Substitutions in a nanobody designed against a bacterial DUF1844 domain-containing protein

Target, the DUF1844 domain-containing protein: MDAAVGDDSLRGAGRRPLDFSTFLISLGTSALVQLGEAPDPTTGGQMTADITGARQTIDLLGIIEEKTRGNLSESEDALLKNLLRDLRLRAIQGNRQEQ

Starting nanobody, numbered sequentially along the chain: QVQLQESGGGLVQPGGSLRLSCAASGLTSRLNAMGWFRQAPGKEREFVAMIILIGGFTDYADSVKGRFTISRDNGKNTVYLQMDSLKPEDTAVYYCAASVAVNPDADQAPDYDSWGQGTQVTVSS

In silico complex, binder last:
Amino acid sequence: MDAAVGDDSLRGAGRRPLDFSTFLISLGTSALVQLGEAPDPTTGGQMTADITGARQTIDLLGIIEEKTRGNLSESEDALLKNLLRDLRLRAIQGNRQEQ
Amino acid sequence: QVQLQESGGGLVQPGGSLRLSCAASGLTSRLNAMGWFRQAPGKEREFVAMIILIGGFTDYADSVKGRFTISRDNGKNTVYLQMDSLKPEDTAVYYCAASVAVNPDADQAPDYDSWGQGTQVTVSS
């Protein structure tokens, strides 16, 4: 195994350039981790839900939707709308780890 | 704990179309990304397309952009790969892959932790 994962497996492999879509996914990922729905890469899968933080992140995405209305490409608009819908649904359903 | 089952492969003429499906079953509530890879004879497995299930973000290998479209069935853990304008070089075994991680840069096989058995696509004149 390669060295520390961050050290070794990322040499020479680039992340995509940041654009609006990857920015949105970064926020969505943060919300999922806060909901306990995705593993936190810093803990190797140990999850501690922060429902208040998740709600704040989802609300931020809502503010972004409002402030960018009419100024997004078709794909950006679809991503943001779908992301908000999916995150809000996950927040209502609660932490799936308990199932 | 996740089982992936591909379907829809077959023989098609150049310029034709096929639609692959991948159904996920088992412990699917933790899946956050799914994708397609392919392996032609004598070549290494290569990335084709991926979708992040929350929000529907998609990305594609340059070789298939504009010809292939990944999509998902809303409310279910099934993804599709619509392949249009097929070329002989698209001939390969196509594998479905899935991950519990959310990574928009996941274009390498090690980024995925579950794999299907593959379905053959043959494009020949």
């Amino acid at each position: 195994m390669d060295a520390a994962v961050g050290d070794d497996s990322l040499r020479g492999a680039g992340r995509r350039p940041l654009d609006f879509s990857t920015f949105l996914i970064s926020l969505g990922t943060s919300a999922l981790v806060q909901l306990g729905e995705a593993p936190d890469p810093t803990t190797g899968g140990q999850m501690t839900a922060d429902i208040t933080g998740a709600r704040q992140t989802i609300d931020l995405l809502g503010i972004i939707e409002e402030k960018t209305r009419g100024n997004l490409s078709e794909s950006e608009d679809a991503l943001l709308k779908n992301l908000l819908r999916d995150l809000r649904l996950r927040a209502i359903q609660g932490n799936r780890q308990e199932q | 704990q996740v089982q992936l089952q591909e379907s829809g492969g077959g023989l098609v003429q150049p310029g034709g179309s096929l639609r692959l499906s991948c159904a996920a079953s088992g412990l699917t509530s933790r899946l956050n990304a799914m994708g397609w890879f392919r392996q032609a004879p004598g070549k290494e497995r290569e990335f084709v397309a991926m979708i992040i299930l929350i929000g529907g973000f998609t990305d594609y290998a340059d070789s298939v952009k504009g010809r292939f479209t990944i999509s998902r069935d809303n409310g279910k853990n099934t993804v599709y790969l619509q392949m249009d304008s097929l070329k002989p070089e698209d001939t390969a075994v196509y594998y479905c892959a899935a991950s519990v991680a959310v990574n928009p840069d996941a274009d390498q096989a090690p980024d995925y932790d579950s794999w299907g058995q593959g379905t053959q696509v043959t494009v020949s004149s």

All structures and binding effects described here came from computation, not from experiment.

Trial 1. F57Y and P104G left computed binding about the same, and neither was kept. In the binder's CDR2, Tyr57 packed against target Ser21, Ile25 and Leu79 as Phe57 had, though no longer against Arg16. In CDR3, Gly104 gave up the proline's contact with target Thr22 and Ile25, and elsewhere the binder lost its hold on Glu37 and Pro39. These losses seemed tolerable.

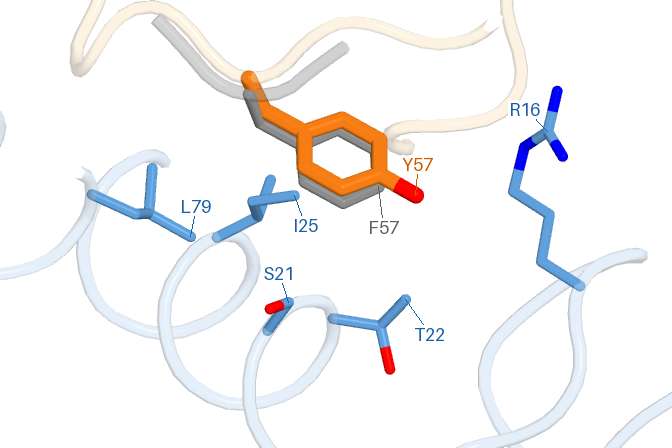
F57Y beside target Arg16, Ser21, Thr22, Ile25 and Leu79, with the old side chain gray, the new one orange and target residues blue. Here and below, any dashes link polar atoms that lie close in one sampled model; some don't hold up in repeat predictions, and the text doesn't count them.

Trial 2. I54G with D105K made a far poorer predicted binder, with no reliable placement on the target. Binder Ile54 had nestled against the target's helical Leu32, Leu83, Asp86 and Leu87, while Asp105 lay against Arg15 and Arg16. Glycine removed a hydrophobic side chain and lysine brought positive charge toward arginines, so either could have been responsible.

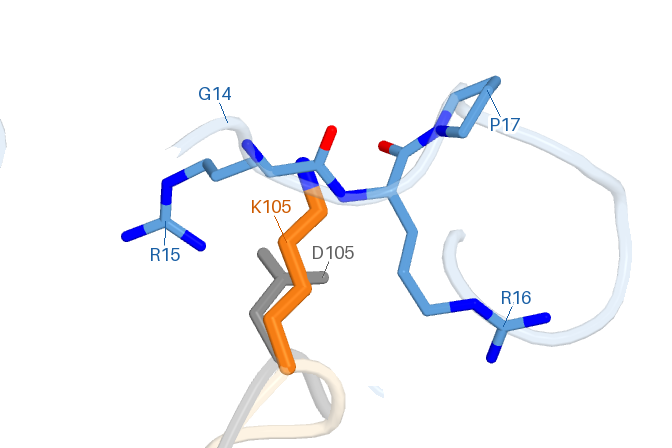
D105K, overlaid on the earlier design's pose, with target Gly14, Arg15, Arg16 and Pro17.

Trial 3. Computed binding went down sharply with V102R, P104D and D105R, and the pose became uncertain. Binder Val102 had rested on target Thr29, and Pro104 on Thr22 and Ile25. Charged replacements probably suited that helix surface poorly, and Arg105 may have been repelled by the target's arginines.

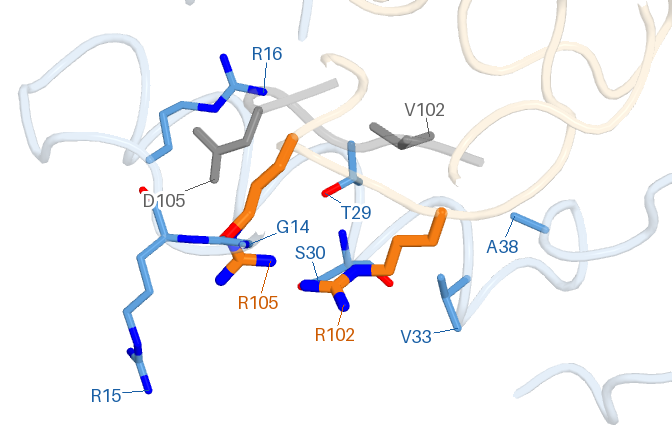
D105R and V102R with target residues including Arg15, Arg16, Thr29 and Val33.

Trial 4. The combination of R30L, V102W and N103D ranked far worse and gave no trustworthy pose. Of the binder residues replaced, only Val102 had made steady contact, with target Thr29. Tryptophan may have been too bulky there, although its effect was not isolated.

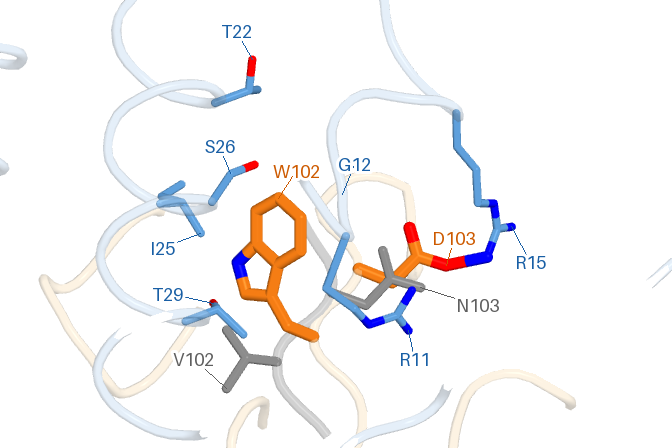
V102W and N103D with target residues including Arg15, Ile25, Ser26 and Thr29.

Trial 5. F57Q and V100I were predicted to diminish binding greatly, leaving the binder's position unresolved. Glutamine put a flexible polar side chain where a ring had covered target Ile25 and Leu79. That looked more disruptive than adding a carbon to binder Val100 beside target Pro39, but the two changes could not be separated.

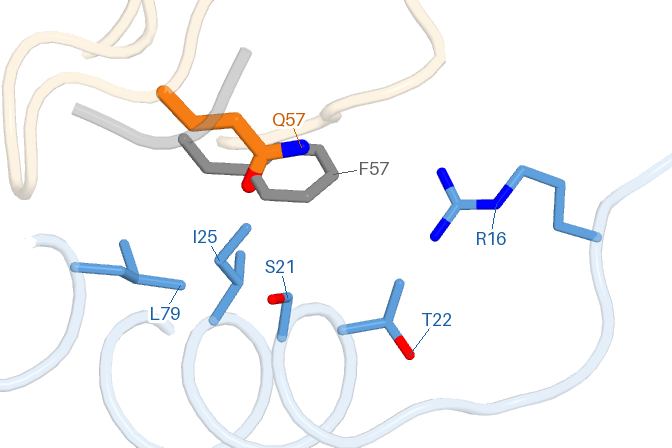
F57Q with target Arg16, Ser21, Thr22, Ile25 and Leu79.

Trial 6. With V100T and N103I, the design ranked worse and had no dependable pose. Threonine resembled the valine that had packed on target Pro39, but was more polar. Binder Asn103 had made no steady contact, so the contacts offered little explanation.

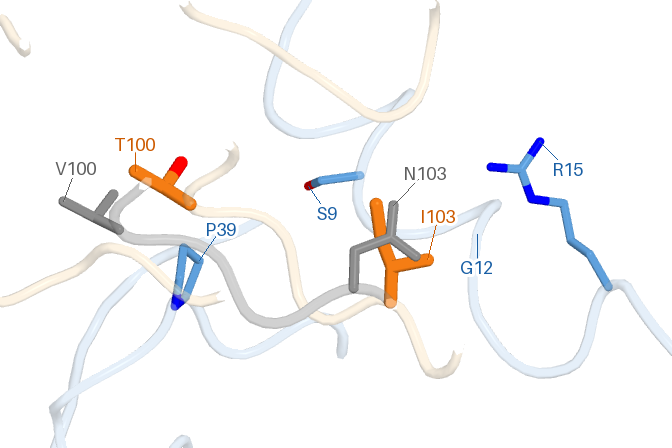
V100T and N103I with target Ser9, Gly12, Arg15 and Pro39.

Trial 7. L53F, V100T and A101I produced a better predicted binder, which became the best design so far. Binder Thr100 kept the packing on target Pro39, Ile101 newly brushed that proline, and Phe53 grazed Asp86 as the leucine had. Extra nonpolar surface near Pro39 may have helped, but such small contact changes did not clearly explain the gain. All three substitutions were carried forward.

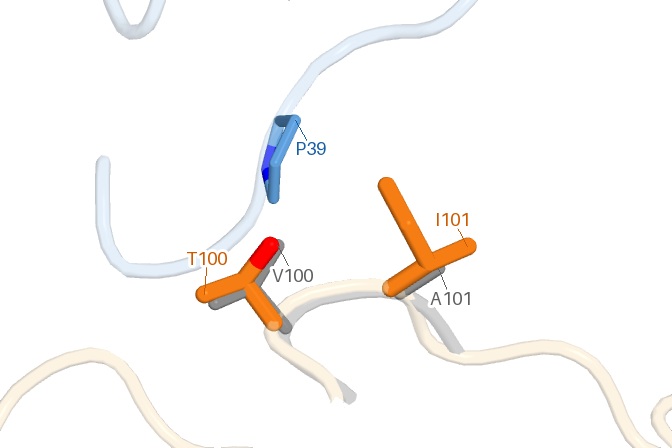
V100T and A101I with target Pro39.

Trial 8. Adding F57W, V102N and D107E to this design sent computed binding far down, with no reliable pose. Binder Phe57 had packed on target Ile25 and Leu79, Val102 had packed on Thr29, and Asp107 had formed a salt bridge with Arg15. Since glutamate preserved the charge, the larger ring or the polar asparagine seemed the likelier cause.

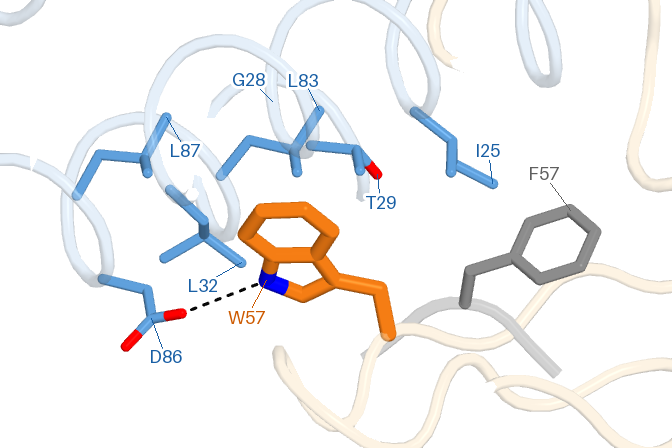
F57W with target residues including Ile25, Leu32, Leu83 and Leu87.

Trial 9. V102Y, D105L and D111Y together ranked far worse, and the binder could not be placed with confidence. Tyrosine may have crowded the site where Val102 met target Thr29. The other substitutions removed negative charges near target Arg15, to which binder Asp105 had been hydrogen-bonded and which Asp111 had lightly touched.

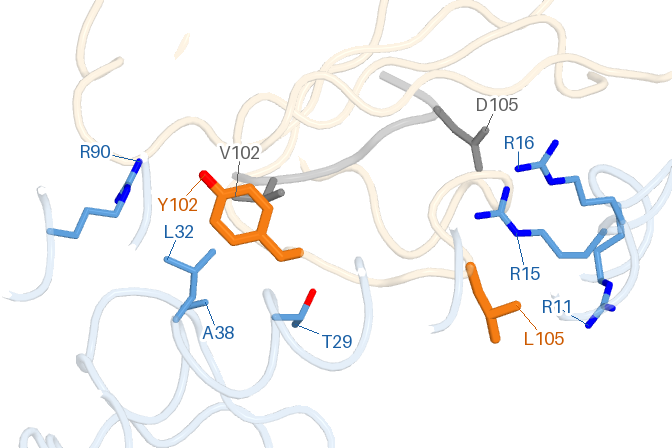
V102Y and D105L with target residues including Arg15, Arg16, Thr29 and Leu32.

Trial 10. L31I and D113S made little difference to computed binding and were not kept. Neither binder position had steady target contact before or after. Binder Asp105 lost its backbone hydrogen bond to target Arg15 and its packing on Arg16, which suggested that those particular contacts were dispensable.

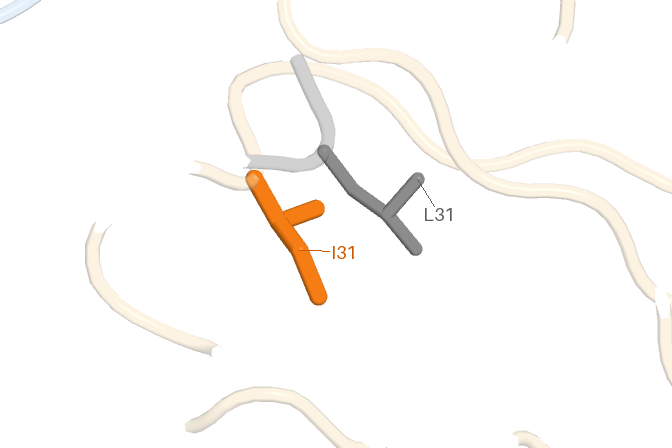
L31I, with no target residue near enough to be drawn.

Trial 11. The pair F57Y and N103K ranked about level with the best design so far, which stayed unchanged. Binder Tyr57 retained the packing on target Ile25 and Leu79, Lys103 made no steady contact, and Asp59 gained packing on Arg16. As in trial 1, the site appeared to accept a six-membered aromatic ring with or without a hydroxyl.

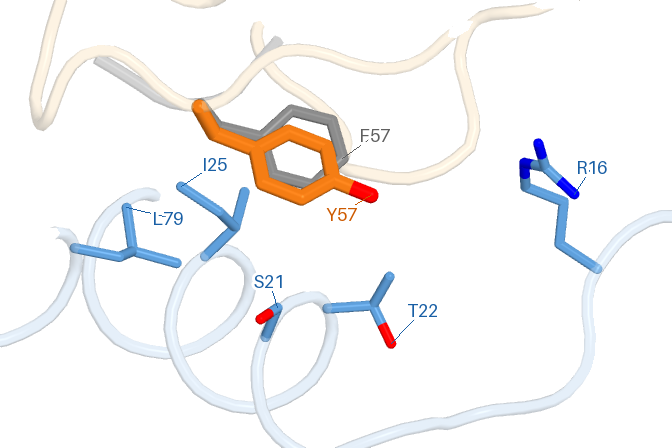
F57Y with target Arg16, Ser21, Thr22, Ile25 and Leu79.

Trial 12. N32F and D105G yielded a much poorer predicted binder. In CDR1, binder Asn32 had hydrogen-bonded to the backbone of target Glu37, whereas Phe32 packed on Thr29 and Leu32. Gly105 lost the aspartate's contacts with target Arg15 and Arg16. Similar contacts had been lost harmlessly in trials 1 and 10, so the cost may have come from accommodating the ring, loosening CDR3 or removing its charge.

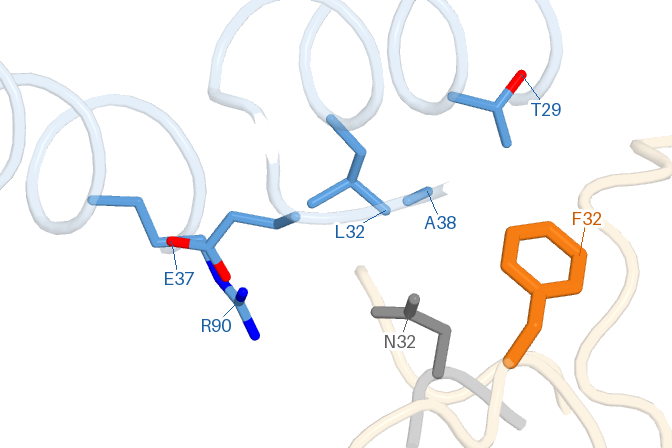
N32F with target Thr29, Leu32, Glu37, Ala38 and Arg90.

Trial 13. N103K and A106L were predicted to boost binding, and both were carried forward in the new best design so far. Binder Lys103 only grazed target Thr29, and Leu106 made no steady contact. Nearby, however, binder Val102 gained packing on target Leu32 and Pro104 on Ser26, while Gly55 lost a hydrogen bond to Asn82 and Asp105 loosened from Arg15 and Arg16. CDR3 may have settled more closely against the helix. N103K had brought no gain alongside F57Y, which hinted at a role for A106L without isolating it.

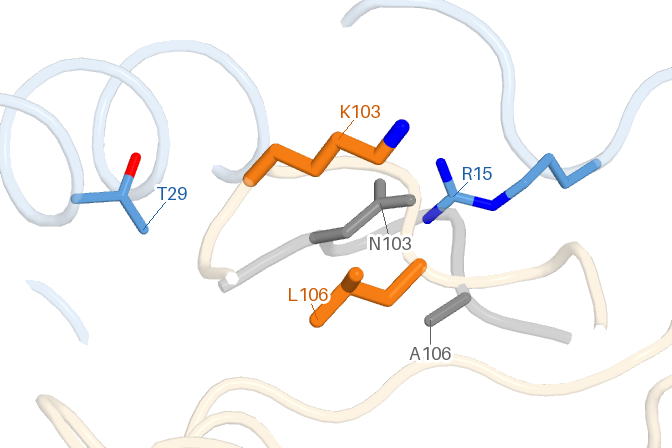
N103K and A106L with target Arg15 and Thr29.

Trial 14. Computed binding went down steeply with G55P, F57I and T58S, and no convincing pose remained. The backbone of binder Gly55 had hydrogen-bonded to target Asp86, and proline, lacking an amide hydrogen, could not serve as a donor. Isoleucine also removed the ring that had lain against target Arg16, Ser21, Ile25 and Leu79. Binder Thr58 had made no steady contact.

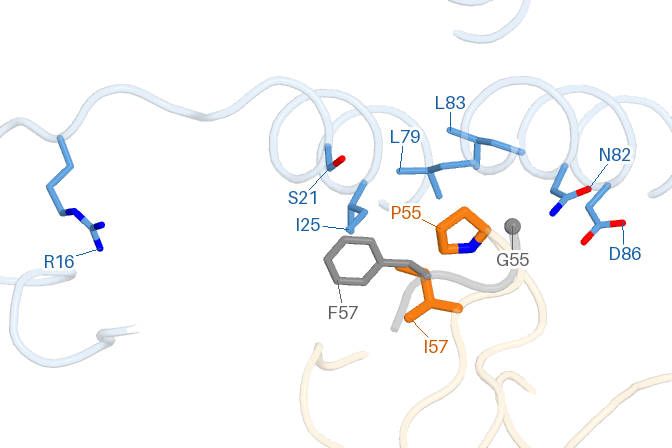
F57I and G55P with target residues including Ile25, Leu79, Asn82 and Asp86.

Trial 15. G55W, T100F and K103N ranked far worse. Binder Trp55 packed broadly on target Ile25, Gly28, Leu32, Leu83 and Asp86 and hydrogen-bonded to Asp86, but the pose shifted. The binder lost the contacts of Arg30 with target Met47, Asn32 with Glu37 and Ile54 with Leu83, although its Asp107 gained a hydrogen bond to the Arg16 backbone. Phe100 lost the threonine's light contact with target Ala38 and Pro39, and Asn103 merely brushed Ile25 and Thr29. The added bulk may have made new contacts at the expense of a better overall fit.

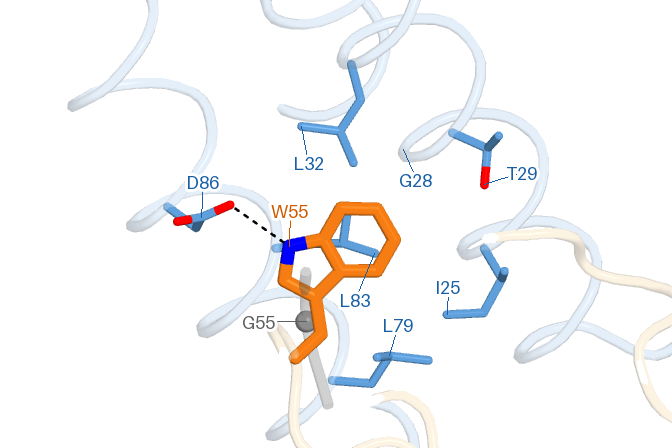
G55W with target residues including Ile25, Gly28, Leu32, Leu83 and Asp86.

Trial 16. P104A, D105F and D107E gave a poorer predicted binder. Binder Phe105 gained packing on target Arg16, Leu18 and Thr22, and Glu107 formed a salt bridge with Arg16, but Ala104 only skimmed Ile25 and Ser26, where the proline had packed. The new contacts perhaps could not offset a looser fit to the helix or the loss of Asp105.

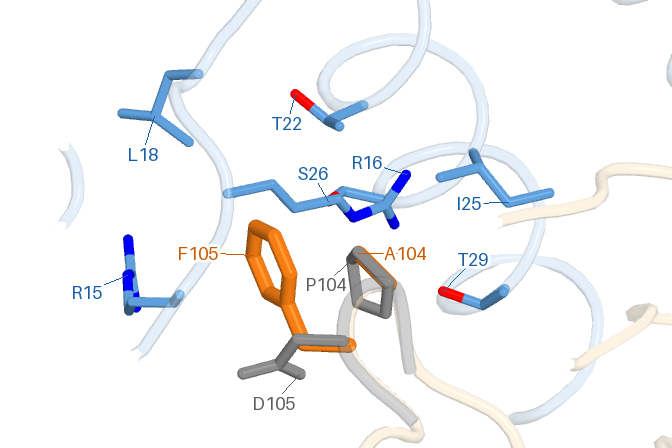
P104A and D105F with target residues including Arg16, Leu18, Thr22, Ile25 and Ser26.

Trial 17. D59Y and V102Q were predicted to diminish binding severely, and the pose was uncertain. Tyrosine removed the binder's negative charge beside target Arg16, while glutamine put a longer, polar side chain where Val102 had packed on Thr29 and Leu32. Either mismatch could have accounted for the result.

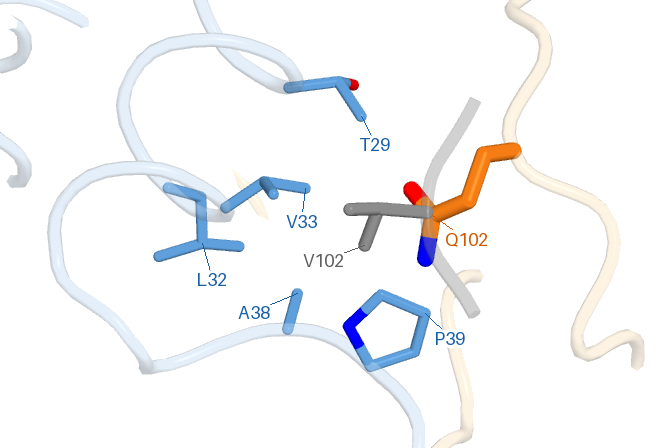
V102Q with target Thr29, Leu32, Val33, Ala38 and Pro39.

The best design overall came from trial 13 and carried L53F, V100T, A101I, N103K and A106L. It was a far better predicted binder than the starting nanobody, with a confidently modelled interface.

Final sequence: QVQLQESGGGLVQPGGSLRLSCAASGLTSRLNAMGWFRQAPGKEREFVAMIIFIGGFTDYADSVKGRFTISRDNGKNTVYLQMDSLKPEDTAVYYCAASTIVKPDLDQAPDYDSWGQGTQVTVSS

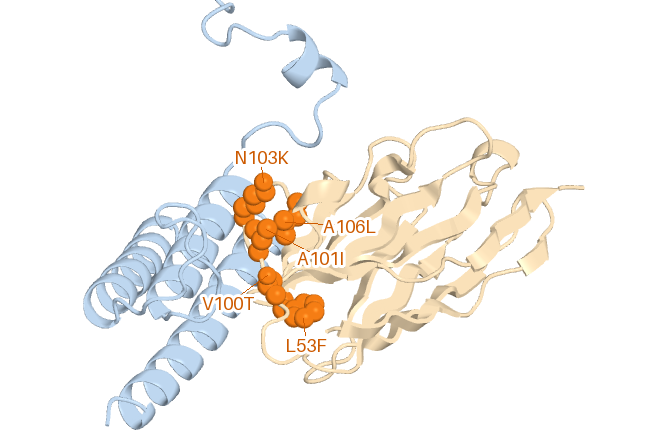
The final complex, with the target pale blue, the binder pale orange and side chains that differ from the start shown as orange spheres.

The predictions favored preserving the nonpolar contacts with the target's helices and adjusting the residues around them. In CDR2, that meant aliphatic side chains at Ile52, against target Ile25, and at Ile54, against Leu32, Leu83, Asp86 and Arg90. It also meant glycine at 55, with its backbone bonded to Asp86, and phenylalanine or tyrosine at 57, over Ile25 and Leu79. In CDR3, a compact hydrophobic Val102 suited target Thr29 and Leu32, and Pro104 fitted Ile25 and Ser26, though glycine was once tolerated there. At the edges, binder Arg30 packed on target Met47, the polar Asn32 bonded to the Glu37 backbone, and aspartates at 59 and 105 complemented the loop bearing Arg15 and Arg16.

The predictions disfavored designs that put bulky or polar residues at 102, glutamine, isoleucine or tryptophan at 57, or that replaced Asn32, Ile54, Gly55, Asp59 or Asp105. Because substitutions always came in groups, these were patterns rather than isolated effects. The gains came from positions with light or no target contact, chiefly in CDR3, in designs that left the central side chains intact.